Scientist: The target is a HigA2-like helix-turn-helix domain-containing protein from Azospirillum, possibly just one domain of it.

Target sequence: METFEAVGDPGLLHQKNALAGWIALIAEDRGLGAEEIAPIAEIDRELAAAILGGTVMGVPLSVLDRTLRTLENRPH

Starting minibinder sequence: MRRYLESFRLLARSVLAAVRAMPDVPELREKARRLERVIAEIERILREQDGMPPGELRRAVREKAREVISLARASLAAIEAVRAQ

Predicted complex (target, then binder):
């Protein structure tokens, strides 16, 4: 199982910020906002907006990882 | 694009530090080598980005994001496998 959940304290915020940043980059490239990302990633619109805005300290790492994987696998 | 590259570099550096804190076994040594290389490549792009066409920069950033995230996942999994021993 390849997830970021196994890393201890020293890198957690960096991991969340990197995942959110890549998600935001993909969203900008494709013209996707929170309204479009929410159903694609099967998350609440408010959560999608938080990810795109970079407010991710309270977002589970697994949610960020799944959101990214879902967007990476979607045809452009 | 600089902000995203800096975030990817920080992730790679954080994971590299975690790998270096582990016992020196071949699998983790390889992960460290790859992390060092990808960090160096990100640093090169950061230095050269002002001279890159926007489309070329976007593609390079996307490629590094994918490489860093894939490598970070594999490295953390390898750490957990070693810890379980």

Colleague: However plausible they look, the structures and binding effects here are all computed predictions, with nothing measured.

Scientist: Does L11Y+I45T in the binder improve complementarity with the target?

Colleague: Yes, predicted binding improves greatly, and this becomes the baseline. In binder helix 1, Leu11 rested against target Gln15 and Ala18. Tyrosine keeps those contacts, reaches target Phe4 and His14, and hydrogen-bonds to Gln15. Binder Tyr4, Phe8 and Ser14 also gain contacts. Position 45, in helix 2, has no lasting contact before or after. Tyrosine is the likelier cause, but this design cannot separate the mutations.

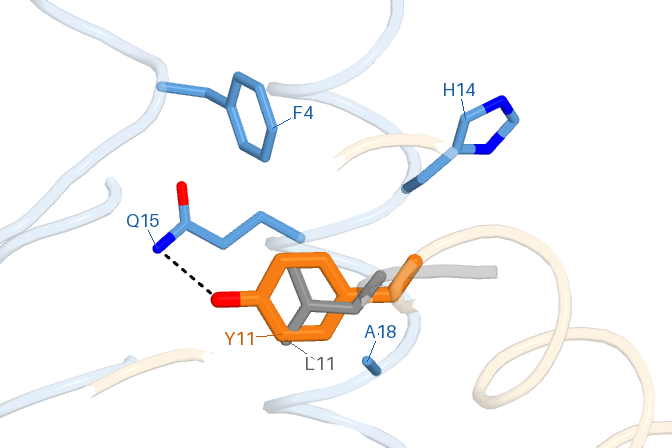
L11Y beside target Phe4, His14, Gln15 and Ala18, with the old side chain gray, the new one orange and target residues blue. Throughout, dashed lines are the polar contacts of just the one model drawn; the discussion ignores those that don't recur across predictions.

Scientist: Does A65G reduce binding?

Colleague: No, it increases predicted binding, so Gly65 is carried forward. Ala65, in binder helix 3, lay against target Trp22, which glycine only grazes. Binder Phe8 also loses contact with target Gly21. The contacts don't explain the gain, though removing the methyl may give the bulky tryptophan room.

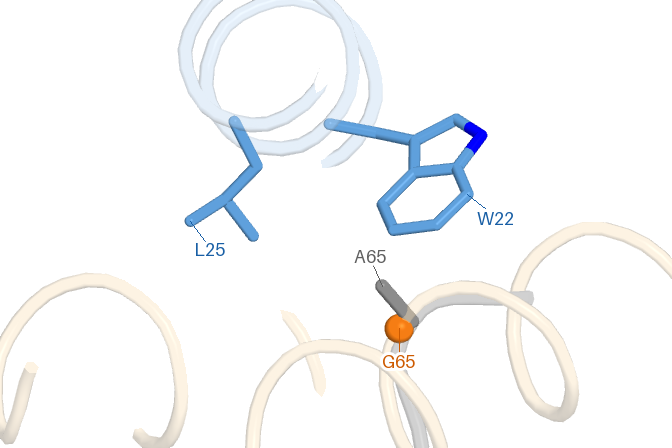
A65G with target Trp22 and Leu25.

Scientist: What is your verdict on G65F: a help, a hindrance, or neither?

Colleague: A major predicted hindrance, so glycine stays. Where Gly65 just brushed target Trp22, phenylalanine leaves no reliable binding arrangement. I infer that its ring needs more space than this spot offers.

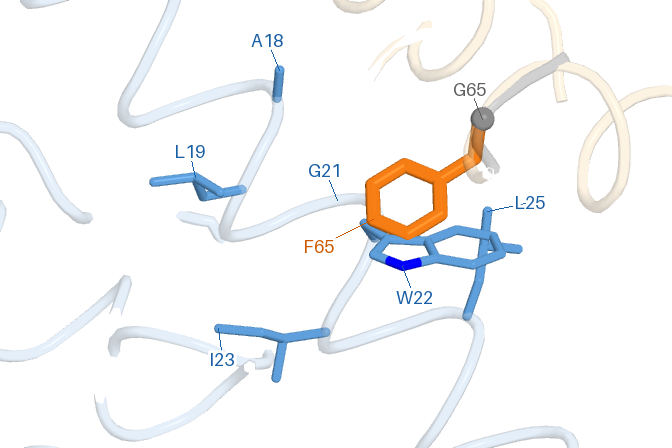
G65F laid onto the baseline pose, near target Ala18, Leu19, Trp22 and Leu25.

Scientist: Tell me whether the Y11L variant gains or loses affinity.

Colleague: It loses a great deal of predicted affinity. Leucine still touches target His14, Gln15 and Ala18, but gives up Phe4 and the hydrogen bond to Gln15. Binder Ser7 loses target Asn17, while binder Ile69 picks up target Leu19. Since Thr45 remains, this reversal isolates the value of Tyr11, probably its broad ring and hydroxyl.

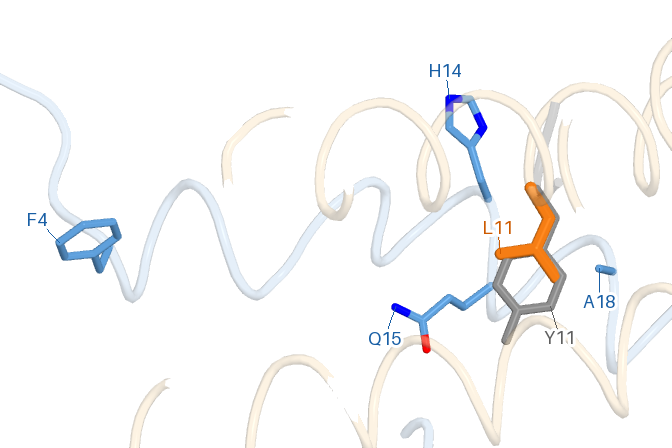
Y11L with target Phe4, His14, Gln15 and Ala18.

Scientist: Does S7A make for a better fit?

Colleague: No, predicted binding is essentially unchanged, and the baseline keeps serine. Either residue at this spot in binder helix 1 sits against target Asn17, suggesting that the hydroxyl contributes little.

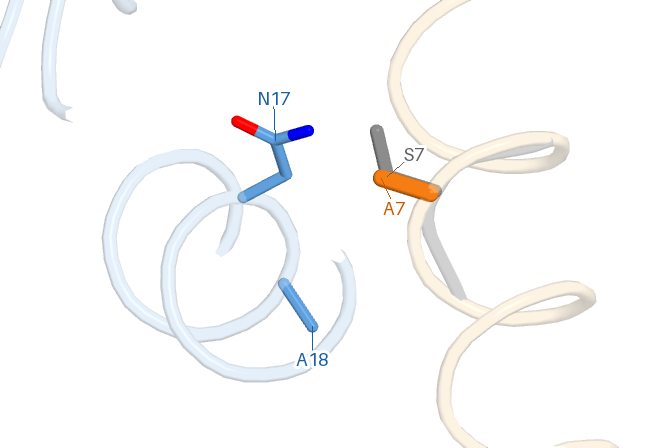
S7A with target Asn17 and Ala18.

Scientist: Does F8Y weaken binding?

Colleague: Yes, it sharply reduces predicted binding. Phe8, in binder helix 1, nestles among target Ala18, Trp22 and Leu25, whereas the tyrosine design has no dependable pose. The added hydroxyl may crowd this nonpolar patch or be buried without a hydrogen-bonding partner.

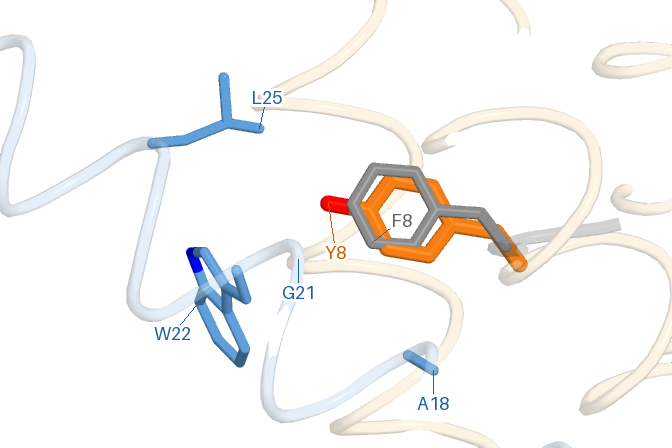
F8Y with target Ala18, Gly21, Trp22 and Leu25.

Scientist: Is Y11N a help, a hindrance, or neither?

Colleague: A large hindrance, by the prediction. Asparagine stays against target His14, Gln15 and Ala18, but loses Phe4 and the Gln15 hydrogen bond. Binder Ile69 gains target Leu19, and binder Arg73 loses its salt bridge to target Glu72. A short polar side chain apparently cannot replace tyrosine's reach and surface.

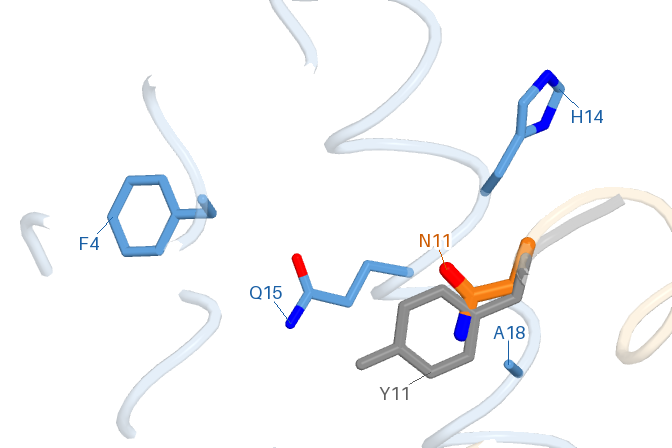
Y11N with target Phe4, His14, Gln15 and Ala18.

Scientist: Does the binder gain or lose affinity with A18K?

Colleague: Neither; predicted affinity is about the same, so alanine stays. The binder's Ala18, in helix 1, only skims target Phe4, and lysine makes no lasting contact. The position seems peripheral enough to tolerate a long, charged side chain.

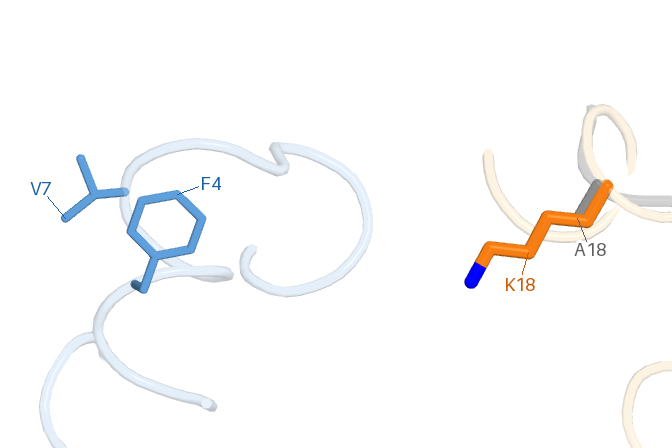
A18K with target Phe4 and Val7.

Scientist: Does S14W improve complementarity?

Colleague: No, predicted binding worsens greatly. Ser14, in binder helix 1, touched target Phe4, while tryptophan lies against target Gly11 and His14 instead. Binder Arg73 also moves away from the like charge of target Arg69. Those changes don't account for the loss, though the bulky ring may disturb how the helix sits.

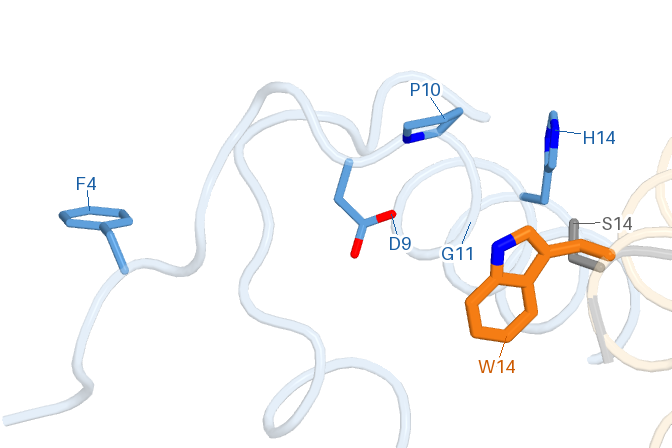
S14W with target Phe4, Pro10, Gly11 and His14.

Scientist: Does Y11R reduce binding?

Colleague: Yes, predicted binding falls steeply. Tyr11 covered target Phe4, His14, Gln15 and Ala18, but with arginine the complex cannot be placed with confidence. Arginine has length and hydrogen-bond donors, yet its flexible, charged side chain probably substitutes poorly for an aromatic ring here.

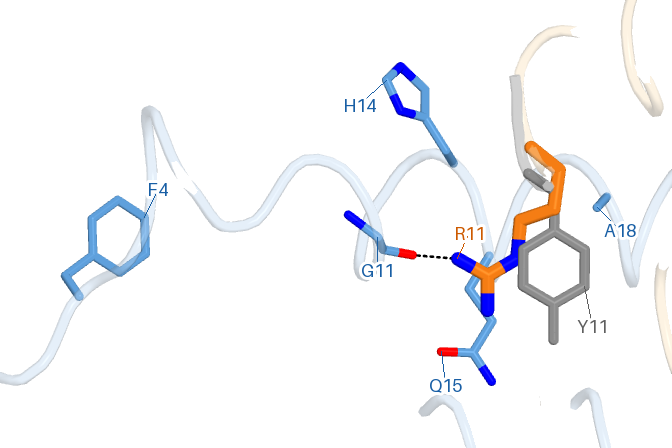
Y11R with target Phe4, His14, Gln15 and Ala18.

Scientist: Could you give me your verdict on S14D?

Colleague: A predicted help, and Asp14 joins the baseline. It trades serine's contact with target Phe4 for packing and a hydrogen bond with target His14. Binder Phe8 also regains target Gly21. A compact carboxylate can accept a hydrogen bond from histidine, which may be why it succeeds where tryptophan's bulk does not.

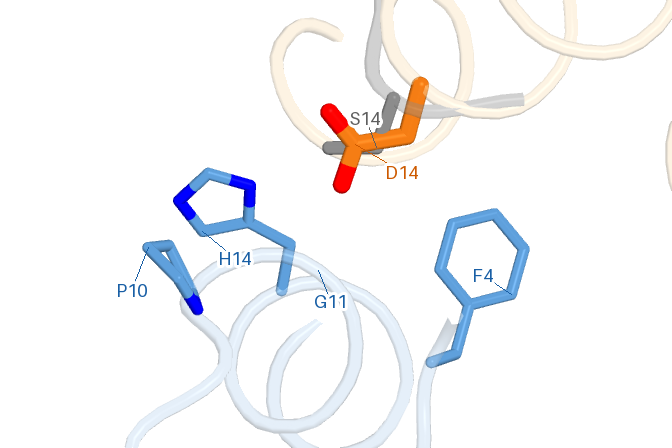
S14D with target Phe4, Pro10, Gly11 and His14.

Scientist: Tell me whether M1Y+D14S gains or loses affinity.

Colleague: It loses heavily in predicted affinity. Met1, in the binder's opening loop, lay on target Leu25, while tyrosine only brushes Leu25 and Glu28. Serine gives up the hydrogen bond to target His14, and just skims that residue and Gly11. Binder Arg62 also loses target Trp22. Undoing Asp14 presumably costs something, but the share due to M1Y is not isolated.

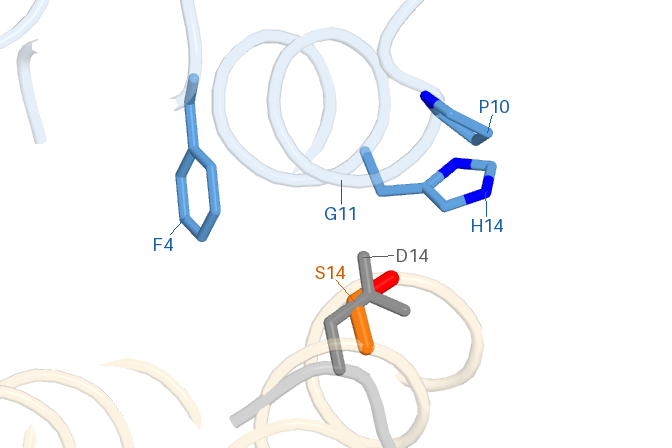
D14S with target Phe4, Pro10, Gly11 and His14.

Scientist: Does R73F improve the fit?

Colleague: No, predicted binding worsens. Arg73, in binder helix 3, forms a salt bridge with target Glu72, despite lying near the positive target Arg69. Phenylalanine makes no lasting contact. Losing the bridge seems to outweigh any relief from repulsion.

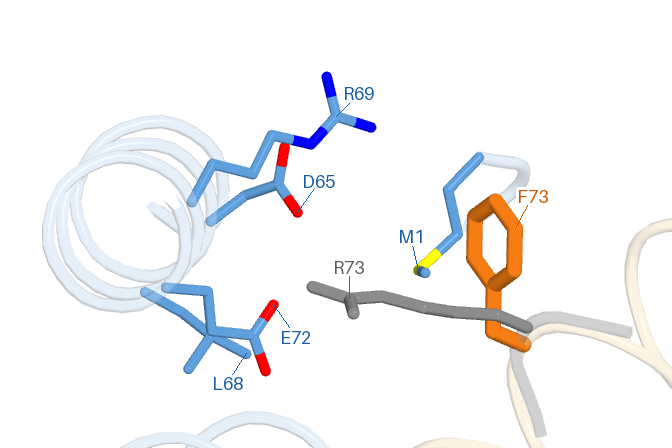
R73F with target Asp65, Leu68, Arg69 and Glu72.

Scientist: Does R73K reduce binding?

Colleague: Yes, it reduces predicted binding, so arginine stays. Lysine keeps the charge but not the bridge to target Glu72, or any steady contact, although binder Ile69 gains target Leu19. Arginine's longer reach and broad guanidinium group probably matter beyond charge alone.

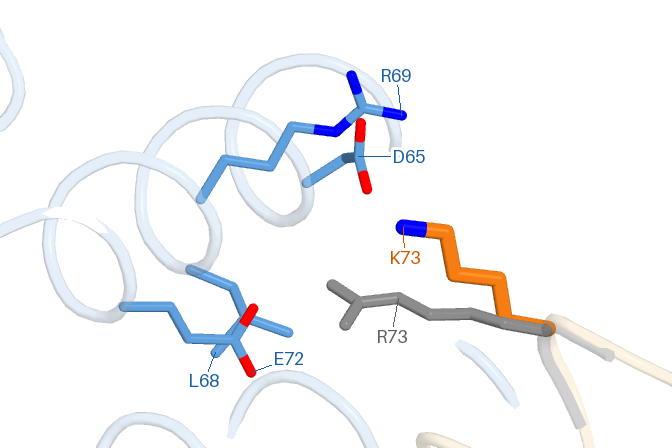
R73K with target Asp65, Leu68, Arg69 and Glu72.

Scientist: Would you call Y11D+R62E a help, a hindrance, or neither?

Colleague: A severe predicted hindrance, with no trustworthy pose. In the baseline, Tyr11 lies on target His14, Gln15 and Ala18. Arg62, in binder helix 3, rests on target Trp22 and forms a salt bridge with target Asp29. Aspartate removes the tyrosine ring, and glutamate would put a negative charge near Asp29. Either could be responsible, or both.

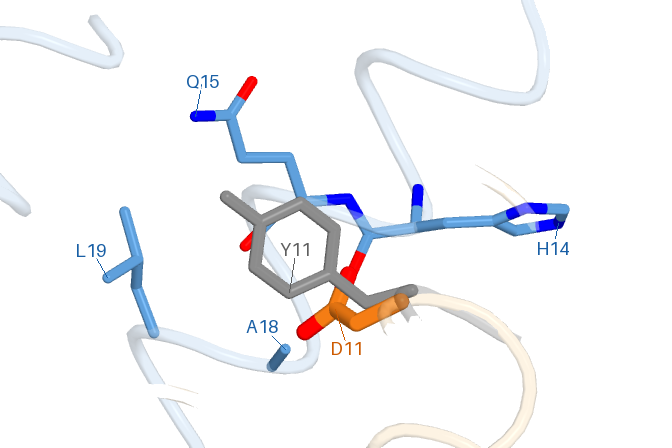
Y11D laid onto the baseline pose, with target His14, Gln15, Ala18 and Leu19.

Scientist: Does the F8S variant gain or lose affinity?

Colleague: It loses much of its predicted affinity. Phe8 spans target Ala18, Gly21, Trp22 and Leu25, and with serine no convincing complex emerges. Serine probably leaves that patch unfilled. Taken with F8Y, this suggests a need for a large side chain without a polar tip.

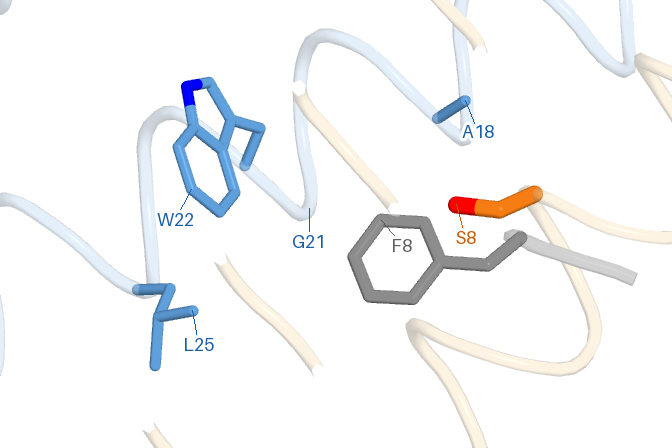
F8S with target Ala18, Gly21, Trp22 and Leu25.

Scientist: Does G65Y improve complementarity?

Colleague: No, predicted binding is far worse. Gly65 sits at the edge of contact with target Trp22, and tyrosine, like phenylalanine, leaves the pose uncertain. Both results point to a lack of room.

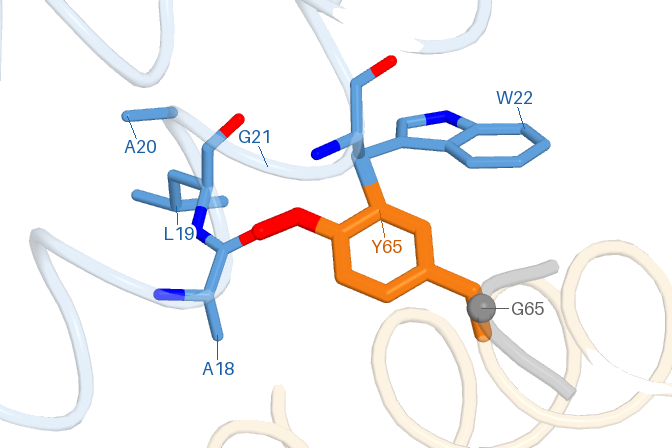
G65Y near target Ala18, Leu19, Gly21 and Trp22.

Scientist: Does Y11E weaken binding?

Colleague: Yes, predicted binding drops, so tyrosine stays. Glutamate keeps contact with target Gln15 and Ala18 and hydrogen-bonds to the Gln15 backbone, but loses target His14. Binder Ile69 gains target Leu19. The hydrogen bond may explain why this loss is milder than with leucine or asparagine, though those were compared with an earlier baseline.

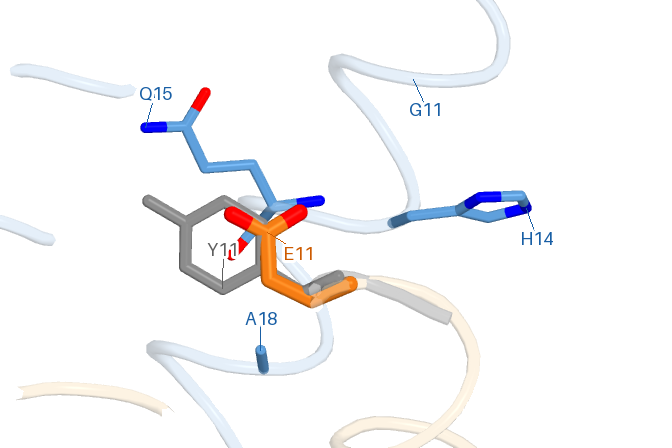
Y11E with target Gly11, His14, Gln15 and Ala18.

Scientist: Which design is best overall?

Colleague: The one carrying L11Y+S14D+I45T+A65G. It has a confidently modelled interface and is predicted to bind far better than the starting design.

Final sequence: MRRYLESFRLYARDVLAAVRAMPDVPELREKARRLERVIAEIERTLREQDGMPPGELRRAVREKGREVISLARASLAAIEAVRAQ

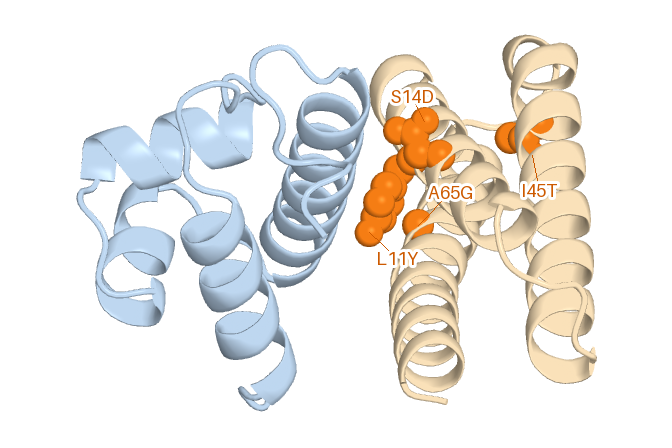
The final complex, with the target pale blue, the binder pale orange and side chains that differ from the start as orange spheres.

Scientist: So what does this target want from a binder?

Colleague: The predictions favor helices 1 and 3 lying along the target helix that carries His14, Ala18, Trp22 and Leu25. In binder helix 1, Phe8 supplies a nonpolar ring for the patch around target Trp22. Tyr11 combines aromatic packing with a hydrogen bond to target Gln15, and compact Asp14 hydrogen-bonds to target His14.

In binder helix 3, they favor glycine at 65, beside target Trp22, and arginine at 73, paired with target Glu72. Binder Arg58 and Arg62 meet the acidic patch of target Glu28 and Asp29, while binder Met1, Tyr4, Val61 and Ile69 add packing, though none of these is tested alone.

Binder positions 7 and 18 tolerate the substitutions tried, and Thr45 has no demonstrated role. The predictions argue against a hydroxyl-bearing residue at binder position 8, replacing Tyr11 or Arg73, and bulky rings at binder positions 14 and 65.